Side-chain changes in a minibinder against autolytic lysozyme

A tyrosine on a loop of the target, autolytic lysozyme, lay against the second helix of the starting design, a 91-residue minibinder. The surrounding site consisted mostly of loops, mixing aromatic side chains with polar and charged ones.

Target sequence: MLHGIDVSSFQSTSYDTDGLSFVFMKATEGRSYVNPRLTAQTKTGRDAGLVVGFYHFLWPGNLDDQADHFLQHAPDRPGDILAVDWENTSDGSHASNAEKDSFIRRLKHLRPHNRVMLYCNREFWLNVDRTSYAGDGLWIADYVTAGKPRIKAKWRIHQYSSQPHDKNVADFASKDALKEWAGG

Starting binder sequence: MFFDFFQFNFPFDKKKFKKLLKKYKKLRKLLKANGADQNVLAFFDDSFRGYFYKKMGFPSGPISEEALKEFKEVLMKYLKLTEEEAEEILK

Predicted complex (target, then binder):
Amino acid sequence: MLHGIDVSSFQSTSYDTDGLSFVFMKATEGRSYVNPRLTAQTKTGRDAGLVVGFYHFLWPGNLDDQADHFLQHAPDRPGDILAVDWENTSDGSHASNAEKDSFIRRLKHLRPHNRVMLYCNREFWLNVDRTSYAGDGLWIADYVTAGKPRIKAKWRIHQYSSQPHDKNVADFASKDALKEWAGG
Amino acid sequence: MFFDFFQFNFPFDKKKFKKLLKKYKKLRKLLKANGADQNVLAFFDDSFRGYFYKKMGFPSGPISEEALKEFKEVLMKYLKLTEEEAEEILK
Repeated sequence: MLHGIDVSSFQSTSYDTDGLSFVFMKATEGRSYVNPRLTAQTKTGRDAGLVVGFYHFLWPGNLDDQADHFLQHAPDRPGDILAVDWENTSDGSHASNAEKDSFIRRLKHLRPHNRVMLYCNREFWLNVDRTSYAGDGLWIADYVTAGKPRIKAKWRIHQYSSQPHDKNVADFASKDALKEWAGG
Repeated sequence: MFFDFFQFNFPFDKKKFKKLLKKYKKLRKLLKANGADQNVLAFFDDSFRGYFYKKMGFPSGPISEEALKEFKEVLMKYLKLTEEEAEEILK
């Protein structure tokens, strides 16, 4: 399994890349928020030769505006991966199943050459999700032994720890296999 | 955002966690009441997560010094605080 991290505005732009195959940066949230460290964090990952991904924290409503906002800031490059972060907002709301599914389909329509993943935790996958739709692959958060998330569905990335970073393993045989899958 | 704190698979100070969660809710409410829009609130949410990791003494992943400075500046701006007052809040 490959190792990777995900980072947002509070992490350093010079995060440690040793032993990593991939990194996901928070790009945007809702209609207007942009991670102020996005560009510098992306450069660090690219300079280290990592597979690079970008995620959008999805709010309910205004789906077209959120998709346009995300894609304005996520680079349009072959081999980059896009992800939709589906969880409770700080106001306690969350996008519906229909909103989450249509948002992923909207991104795939607008970026047909990039993989688009669903990120959610185990509680959301088991108890909130009703459609089993995860775009091109499931990125599941479950803080247990790496590679052993407590779900039955096929997954591509397992976020297994939030300490010291959001640590992930990807179910690919090699970095080249991940690059091939990401590049289509 | 803070729902995932209960998924930690290592021991942590639950009393300190509850105090920090209460501080998060209070500060967020004050920022919103003082005109912080969704963009500012999203920045606050991300920054507070990193600050929380620092306060809990987690070994890495805490808020960077640069990000902590920016976090403090947002608090000063929207809550009309001096630097000393913002530092006291973040103690």

All structures were computed, and the effect of each mutation was inferred from a prediction model's rating of the interface, not measured. Every variant was built on the incumbent, the best binder up to that point, and compared with it.

The first variant combined N39D, F43R, D45N and E70R. Binder N39 and F43 had rested on target Y33, with F43 also reaching P36, while binder D45 hydrogen-bonded to target S90 and binder E70 paired with target R37. The variant ranked far worse, and no reliable pose emerged. Removing an aromatic ring and turning a salt bridge into a meeting of positive charges were plausible causes, but no single mutation could be blamed.

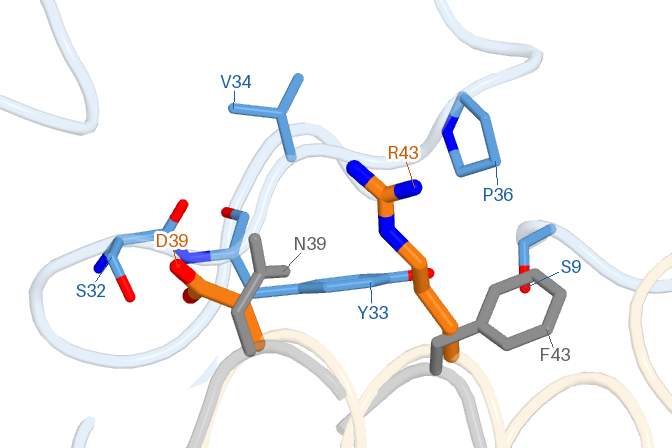
N39D and F43R laid onto the earlier pose near target S32, Y33 and P36, with old side chains in gray, new ones in orange and target residues in blue. In every panel, a dashed line is a polar contact in that particular model; the text follows the consensus of the predictions, so the two can differ.

F8M replaced a binder loop phenylalanine that only grazed target Y143 and S162. The ranking was essentially unchanged. Methionine kept a faint contact with S162, suggesting that the ring had contributed little.

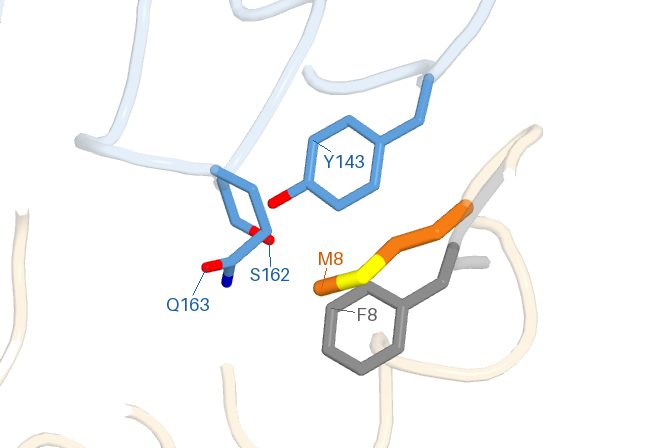
F8M beside target Y143, S162 and Q163.

E66W altered a glutamate in the binder's third helix that lay against target R37 and formed a salt bridge with it. The calculation disfavored this variant, and its placement was uncertain. A bulky neutral ring probably could not replace the charge pairing.

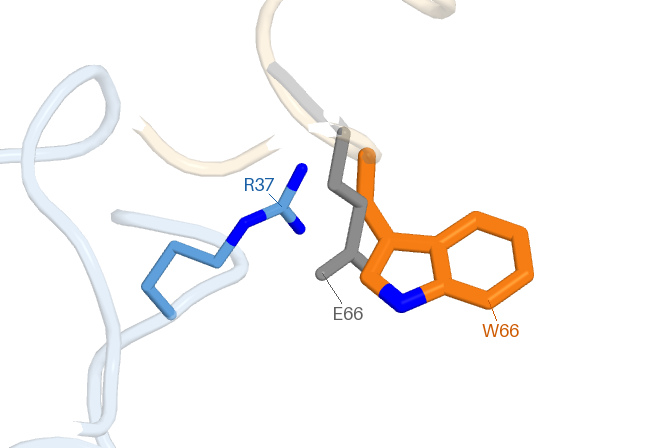
E66W beside target R37.

The next variant carried F3L, R49H, I63F and E66R. Binder F3 had brushed target N88 and T89, and binder R49 and I63 had both contacted target F10. Binder R49 and E66 had also formed salt bridges with target D166 and R37, respectively. The combination was far inferior by the score and could not be docked with confidence. Placing arginine opposite R37 may have mattered, although the four effects were not separable.

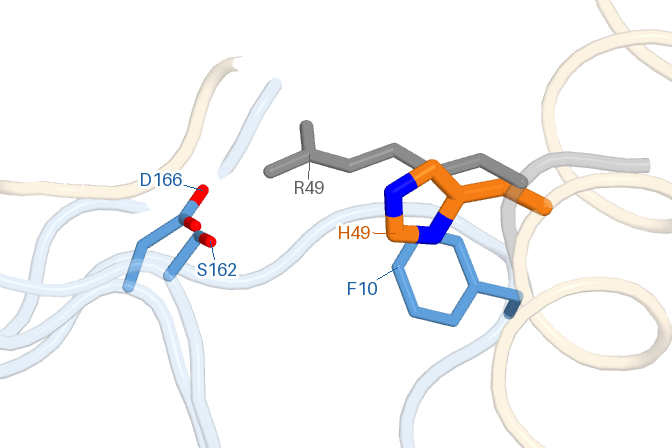
R49H laid onto the earlier pose near target F10, S162 and D166.

F3L was then made alone, at the binder's marginal contact with target N88 and T89. It ranked about level with the incumbent. Leucine made no persistent contact, so this mutation by itself was unlikely to explain the preceding result.

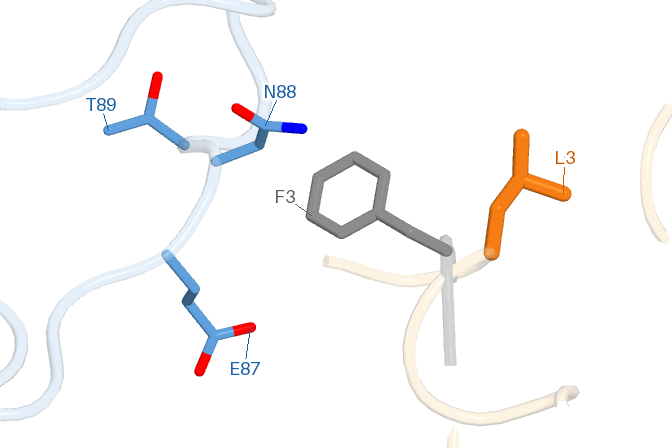
F3L near target E87, N88 and T89.

F43A removed the ring that the binder's second helix set against target Y33 and P36. The mutation was predicted to diminish binding, and the model gave no dependable pose. Tyrosine and proline both offer good surfaces for an aromatic partner, and alanine was presumably too short to cover them.

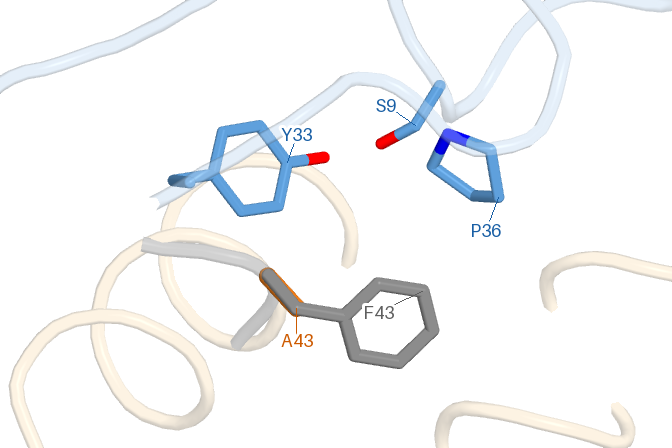
F43A near target S9, Y33 and P36.

R49A truncated the second-helix arginine that lay on target F10 and paired with target D166. The calculation showed no clear preference. Alanine still touched F10, binder M1 gained contacts with target Y55 and Y119, and binder Y53 shifted from target Q163 to S162. The salt bridge appeared dispensable, or else these adjustments offset its loss.

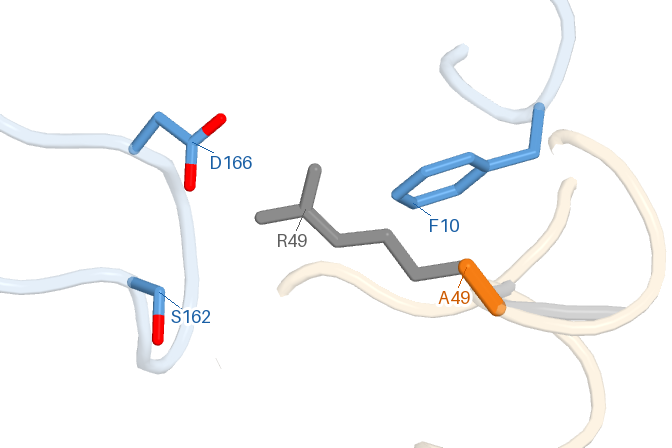
R49A near target F10, S162 and D166.

S64M changed a binder loop residue whose backbone hydrogen-bonded to that of target F10. The variant ranked about the same. Methionine instead lay on target S12 and T13, and binder Y53 gained a hydrogen bond to target S162, but binder R49 and Y53 both left target F10. Gains and losses may have cancelled.

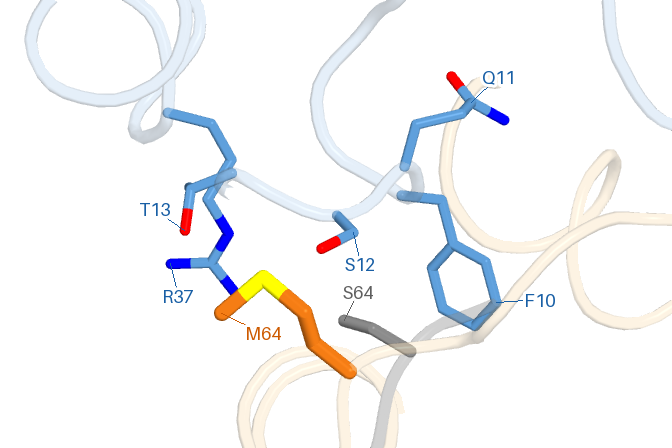
S64M near target F10, Q11, S12 and T13.

F43H exchanged the binder phenylalanine on target Y33 and P36 for a smaller, polar ring. This variant ranked better and became the incumbent. Histidine kept both packing contacts and added a hydrogen bond to Y33. Elsewhere, binder N9 and Y53 gained hydrogen bonds to the target backbone, while binder D4 and D46 lost theirs to target N121 and S9. Together with F43A, this suggested that the position needed a ring and benefited from one able to hydrogen-bond.

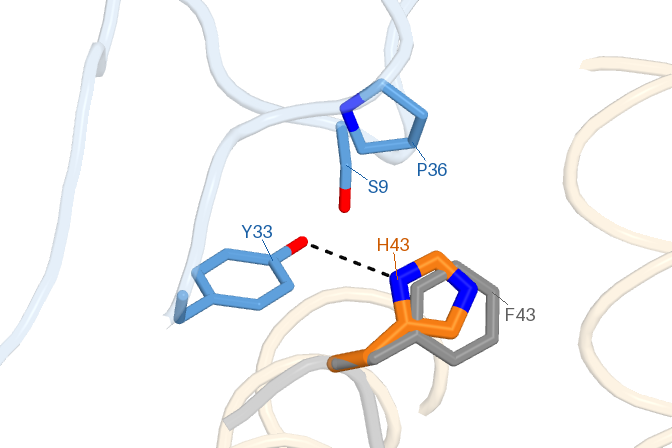
F43H near target S9, Y33 and P36.

R28K modified the first-helix arginine that hydrogen-bonded to target S90. It ranked lower. Lysine preserved that bond, so the local contact did not explain the result. Binder H43 lost its hydrogen bond to target Y33 and binder N9 left target Y143, which might reflect a small shift of the whole binder.

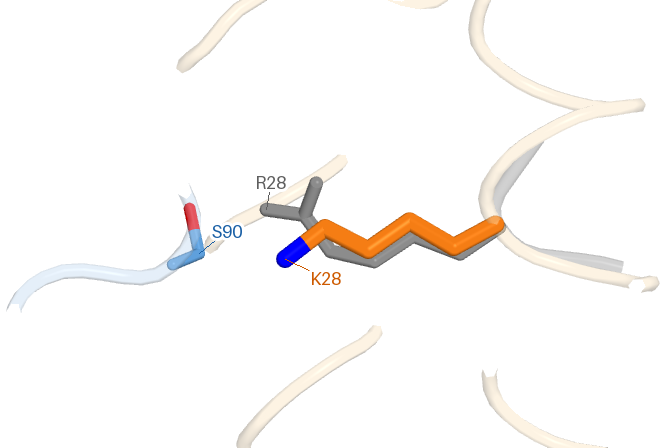
R28K beside target S90.

Q38F replaced a glutamine in the binder's second helix that rested on target W59. The calculation strongly favored it, and it was carried forward with H43. Phenylalanine retained the W59 contact and extended across target E29 and G30. A flat ring suits both a tryptophan and the backbone left exposed by a glycine, and this broader packing probably outweighed a few contacts lost elsewhere.

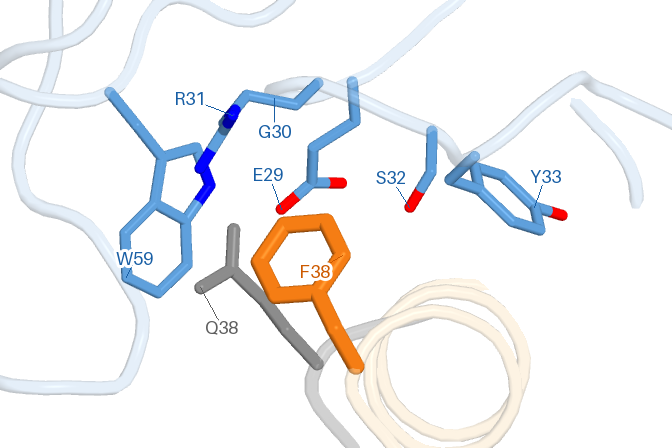
Q38F near target E29, G30, Y33 and W59.

R49K changed a binder arginine that, in this incumbent, contacted only target F10. The ranking scarcely moved. Lysine stayed on F10 and formed a salt bridge with target D166. As with R49A, the presence or absence of that pairing seemed to matter little.

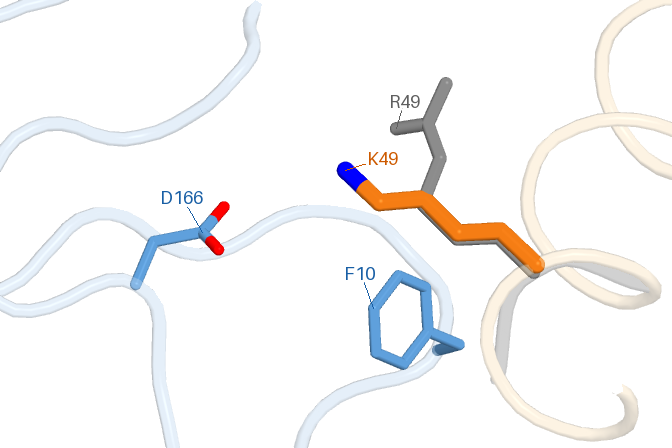
R49K near target F10 and D166.

F38M put a flexible hydrophobic chain in place of the binder ring spanning target E29, G30 and W59. Predicted binding diminished sharply. Methionine, like the original glutamine, packed only against W59. Hydrophobicity alone thus seemed insufficient, and the breadth of the ring was the likelier source of its advantage.

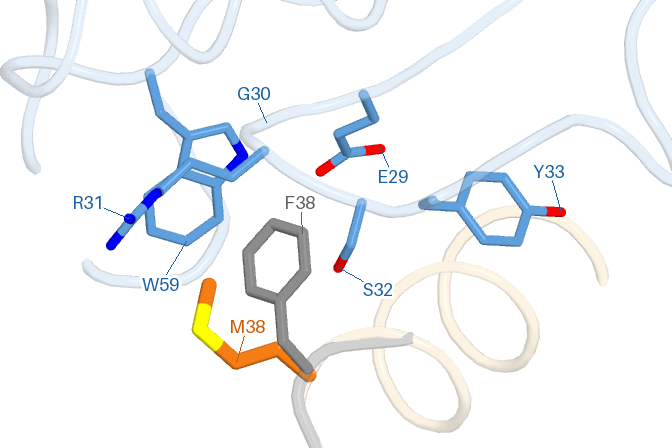
F38M near target E29, G30, Y33 and W59.

D46E lengthened a second-helix acid that formed a salt bridge with target K26 while sitting near the like charge of target E29. It was neither superior nor inferior by the score. Glutamate kept both relationships and added hydrogen bonds to target S8 and S9. The greater flexibility of the longer chain may have offset those bonds.

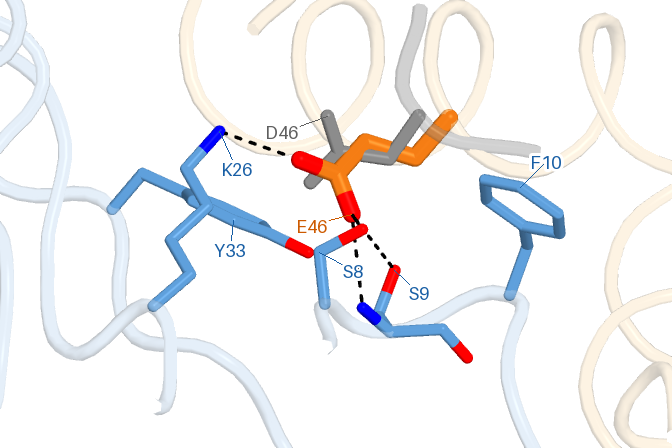
D46E near target S8, S9 and K26.

A42G removed the methyl group that the binder's second helix pressed against target Y33. The variant ranked far lower. Glycine hardly reached the tyrosine, and the hydrogen bonds from binder N39 and H43 to target S32 and Y33 disappeared, although binder D46 gained one to Y33. Glycine also tends to destabilize helices, so lost packing and a looser helix could both have contributed.

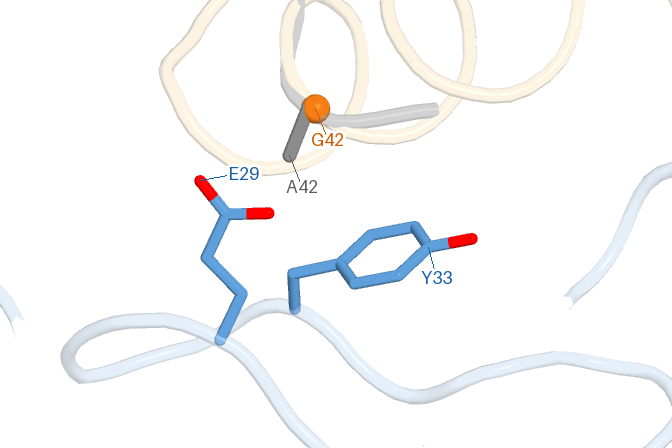
A42G near target E29 and Y33.

Another variant joined F8I, Y24G, G61M and P62D. All four binder residues had made only glancing contacts: F8 with target Y143, Y24 with S90, G61 with P164 and H165, and P62 with target F10 and Q11. The set was predicted to boost binding, and all four mutations entered the incumbent. Binder I8 and G24 had no lasting contacts, whereas M61 packed against target H165. Binder D62 lay on target Y15 and hydrogen-bonded to the backbone of target S12 and D16, using its own backbone for S12. These loop contacts offered a likely explanation, but this variant alone could not apportion credit.

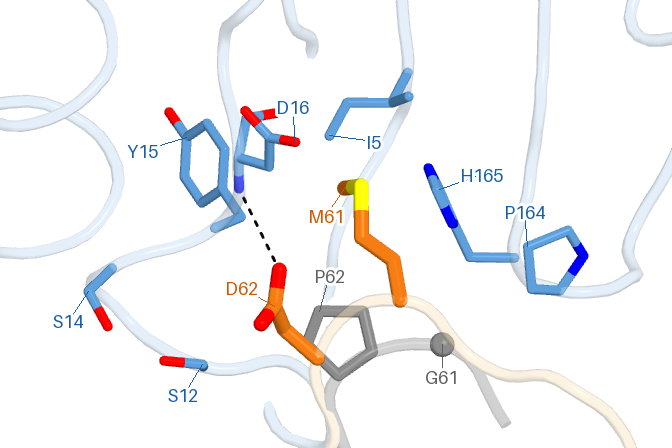
P62D and G61M near target S12, Y15, D16 and H165.

D62P reverted only the binder aspartate that engaged target S12, Y15 and D16. It ranked worse. Proline merely skimmed target F10, and binder M1 also lost its contacts with target E87, T89 and S90. Proline has neither a backbone NH nor a polar side chain, which probably prevented those hydrogen bonds. The reversion supported a role for D62 but left the other three mutations unresolved.

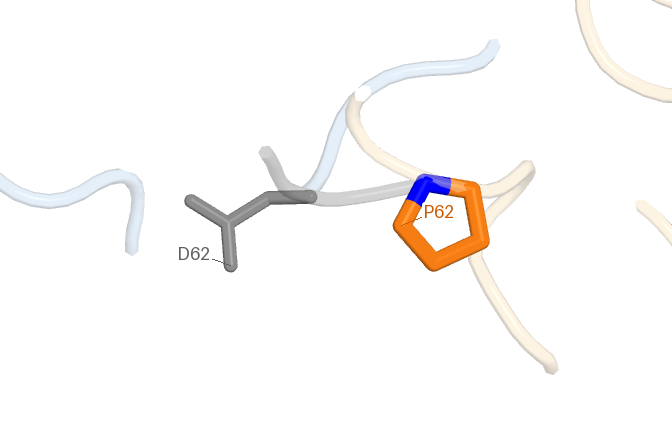
D62P, with the earlier binder laid onto the new pose and no target residue near enough to draw.

D4R reversed the charge of a binder loop residue that by then only brushed target N88. The calculation was indifferent to it. Arginine was just as peripheral, which suggested that charge mattered little there.

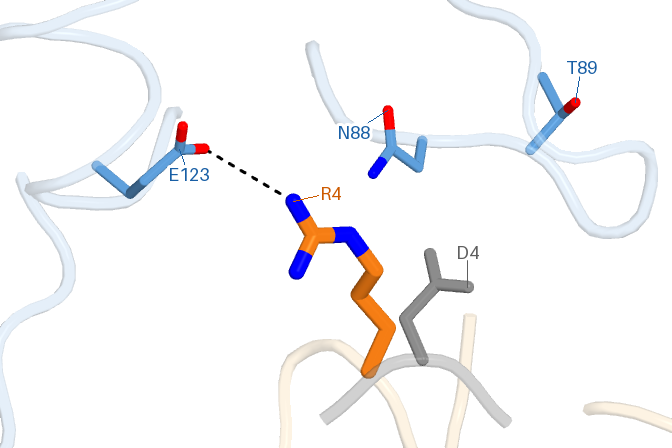
D4R near target N88, T89 and E123.

The best design overall carried F8I, Y24G, Q38F, F43H, G61M and P62D. It ranked far higher than the starting design, and its interface was predicted with confidence.

Final binder sequence: MFFDFFQINFPFDKKKFKKLLKKGKKLRKLLKANGADFNVLAHFDDSFRGYFYKKMGFPSMDISEEALKEFKEVLMKYLKLTEEEAEEILK

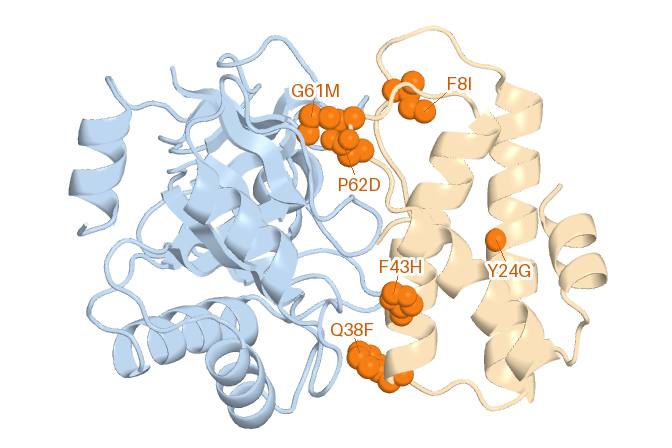
The final complex, with the target in pale blue, the binder in pale orange and side chains that differ from the start as orange spheres.

The predictions favored a binder whose second helix fitted closely around target Y33 and W59. That meant a broad aromatic ring at binder position 38 to cover target E29, G30 and W59, alanine at 42 against Y33, and a hydrogen-bonding ring at 43 against Y33 and P36. They also favored aspartate at binder position 62 along the target S12 to D16 loop, and arginine over lysine at 28 beside target S90. Either acid served at binder position 46 opposite target K26, and acids opposite target R37 appeared worth keeping, although only position 66 was tested alone.

Binder positions 3, 4, 8, 49 and 64 tolerated the replacements tried, and extra polar contacts did not always improve the ranking. The calculation argued against methionine at 38, glycine at 42, alanine at 43, proline at 62 and tryptophan at 66, and less certainly against positive charge facing target R37.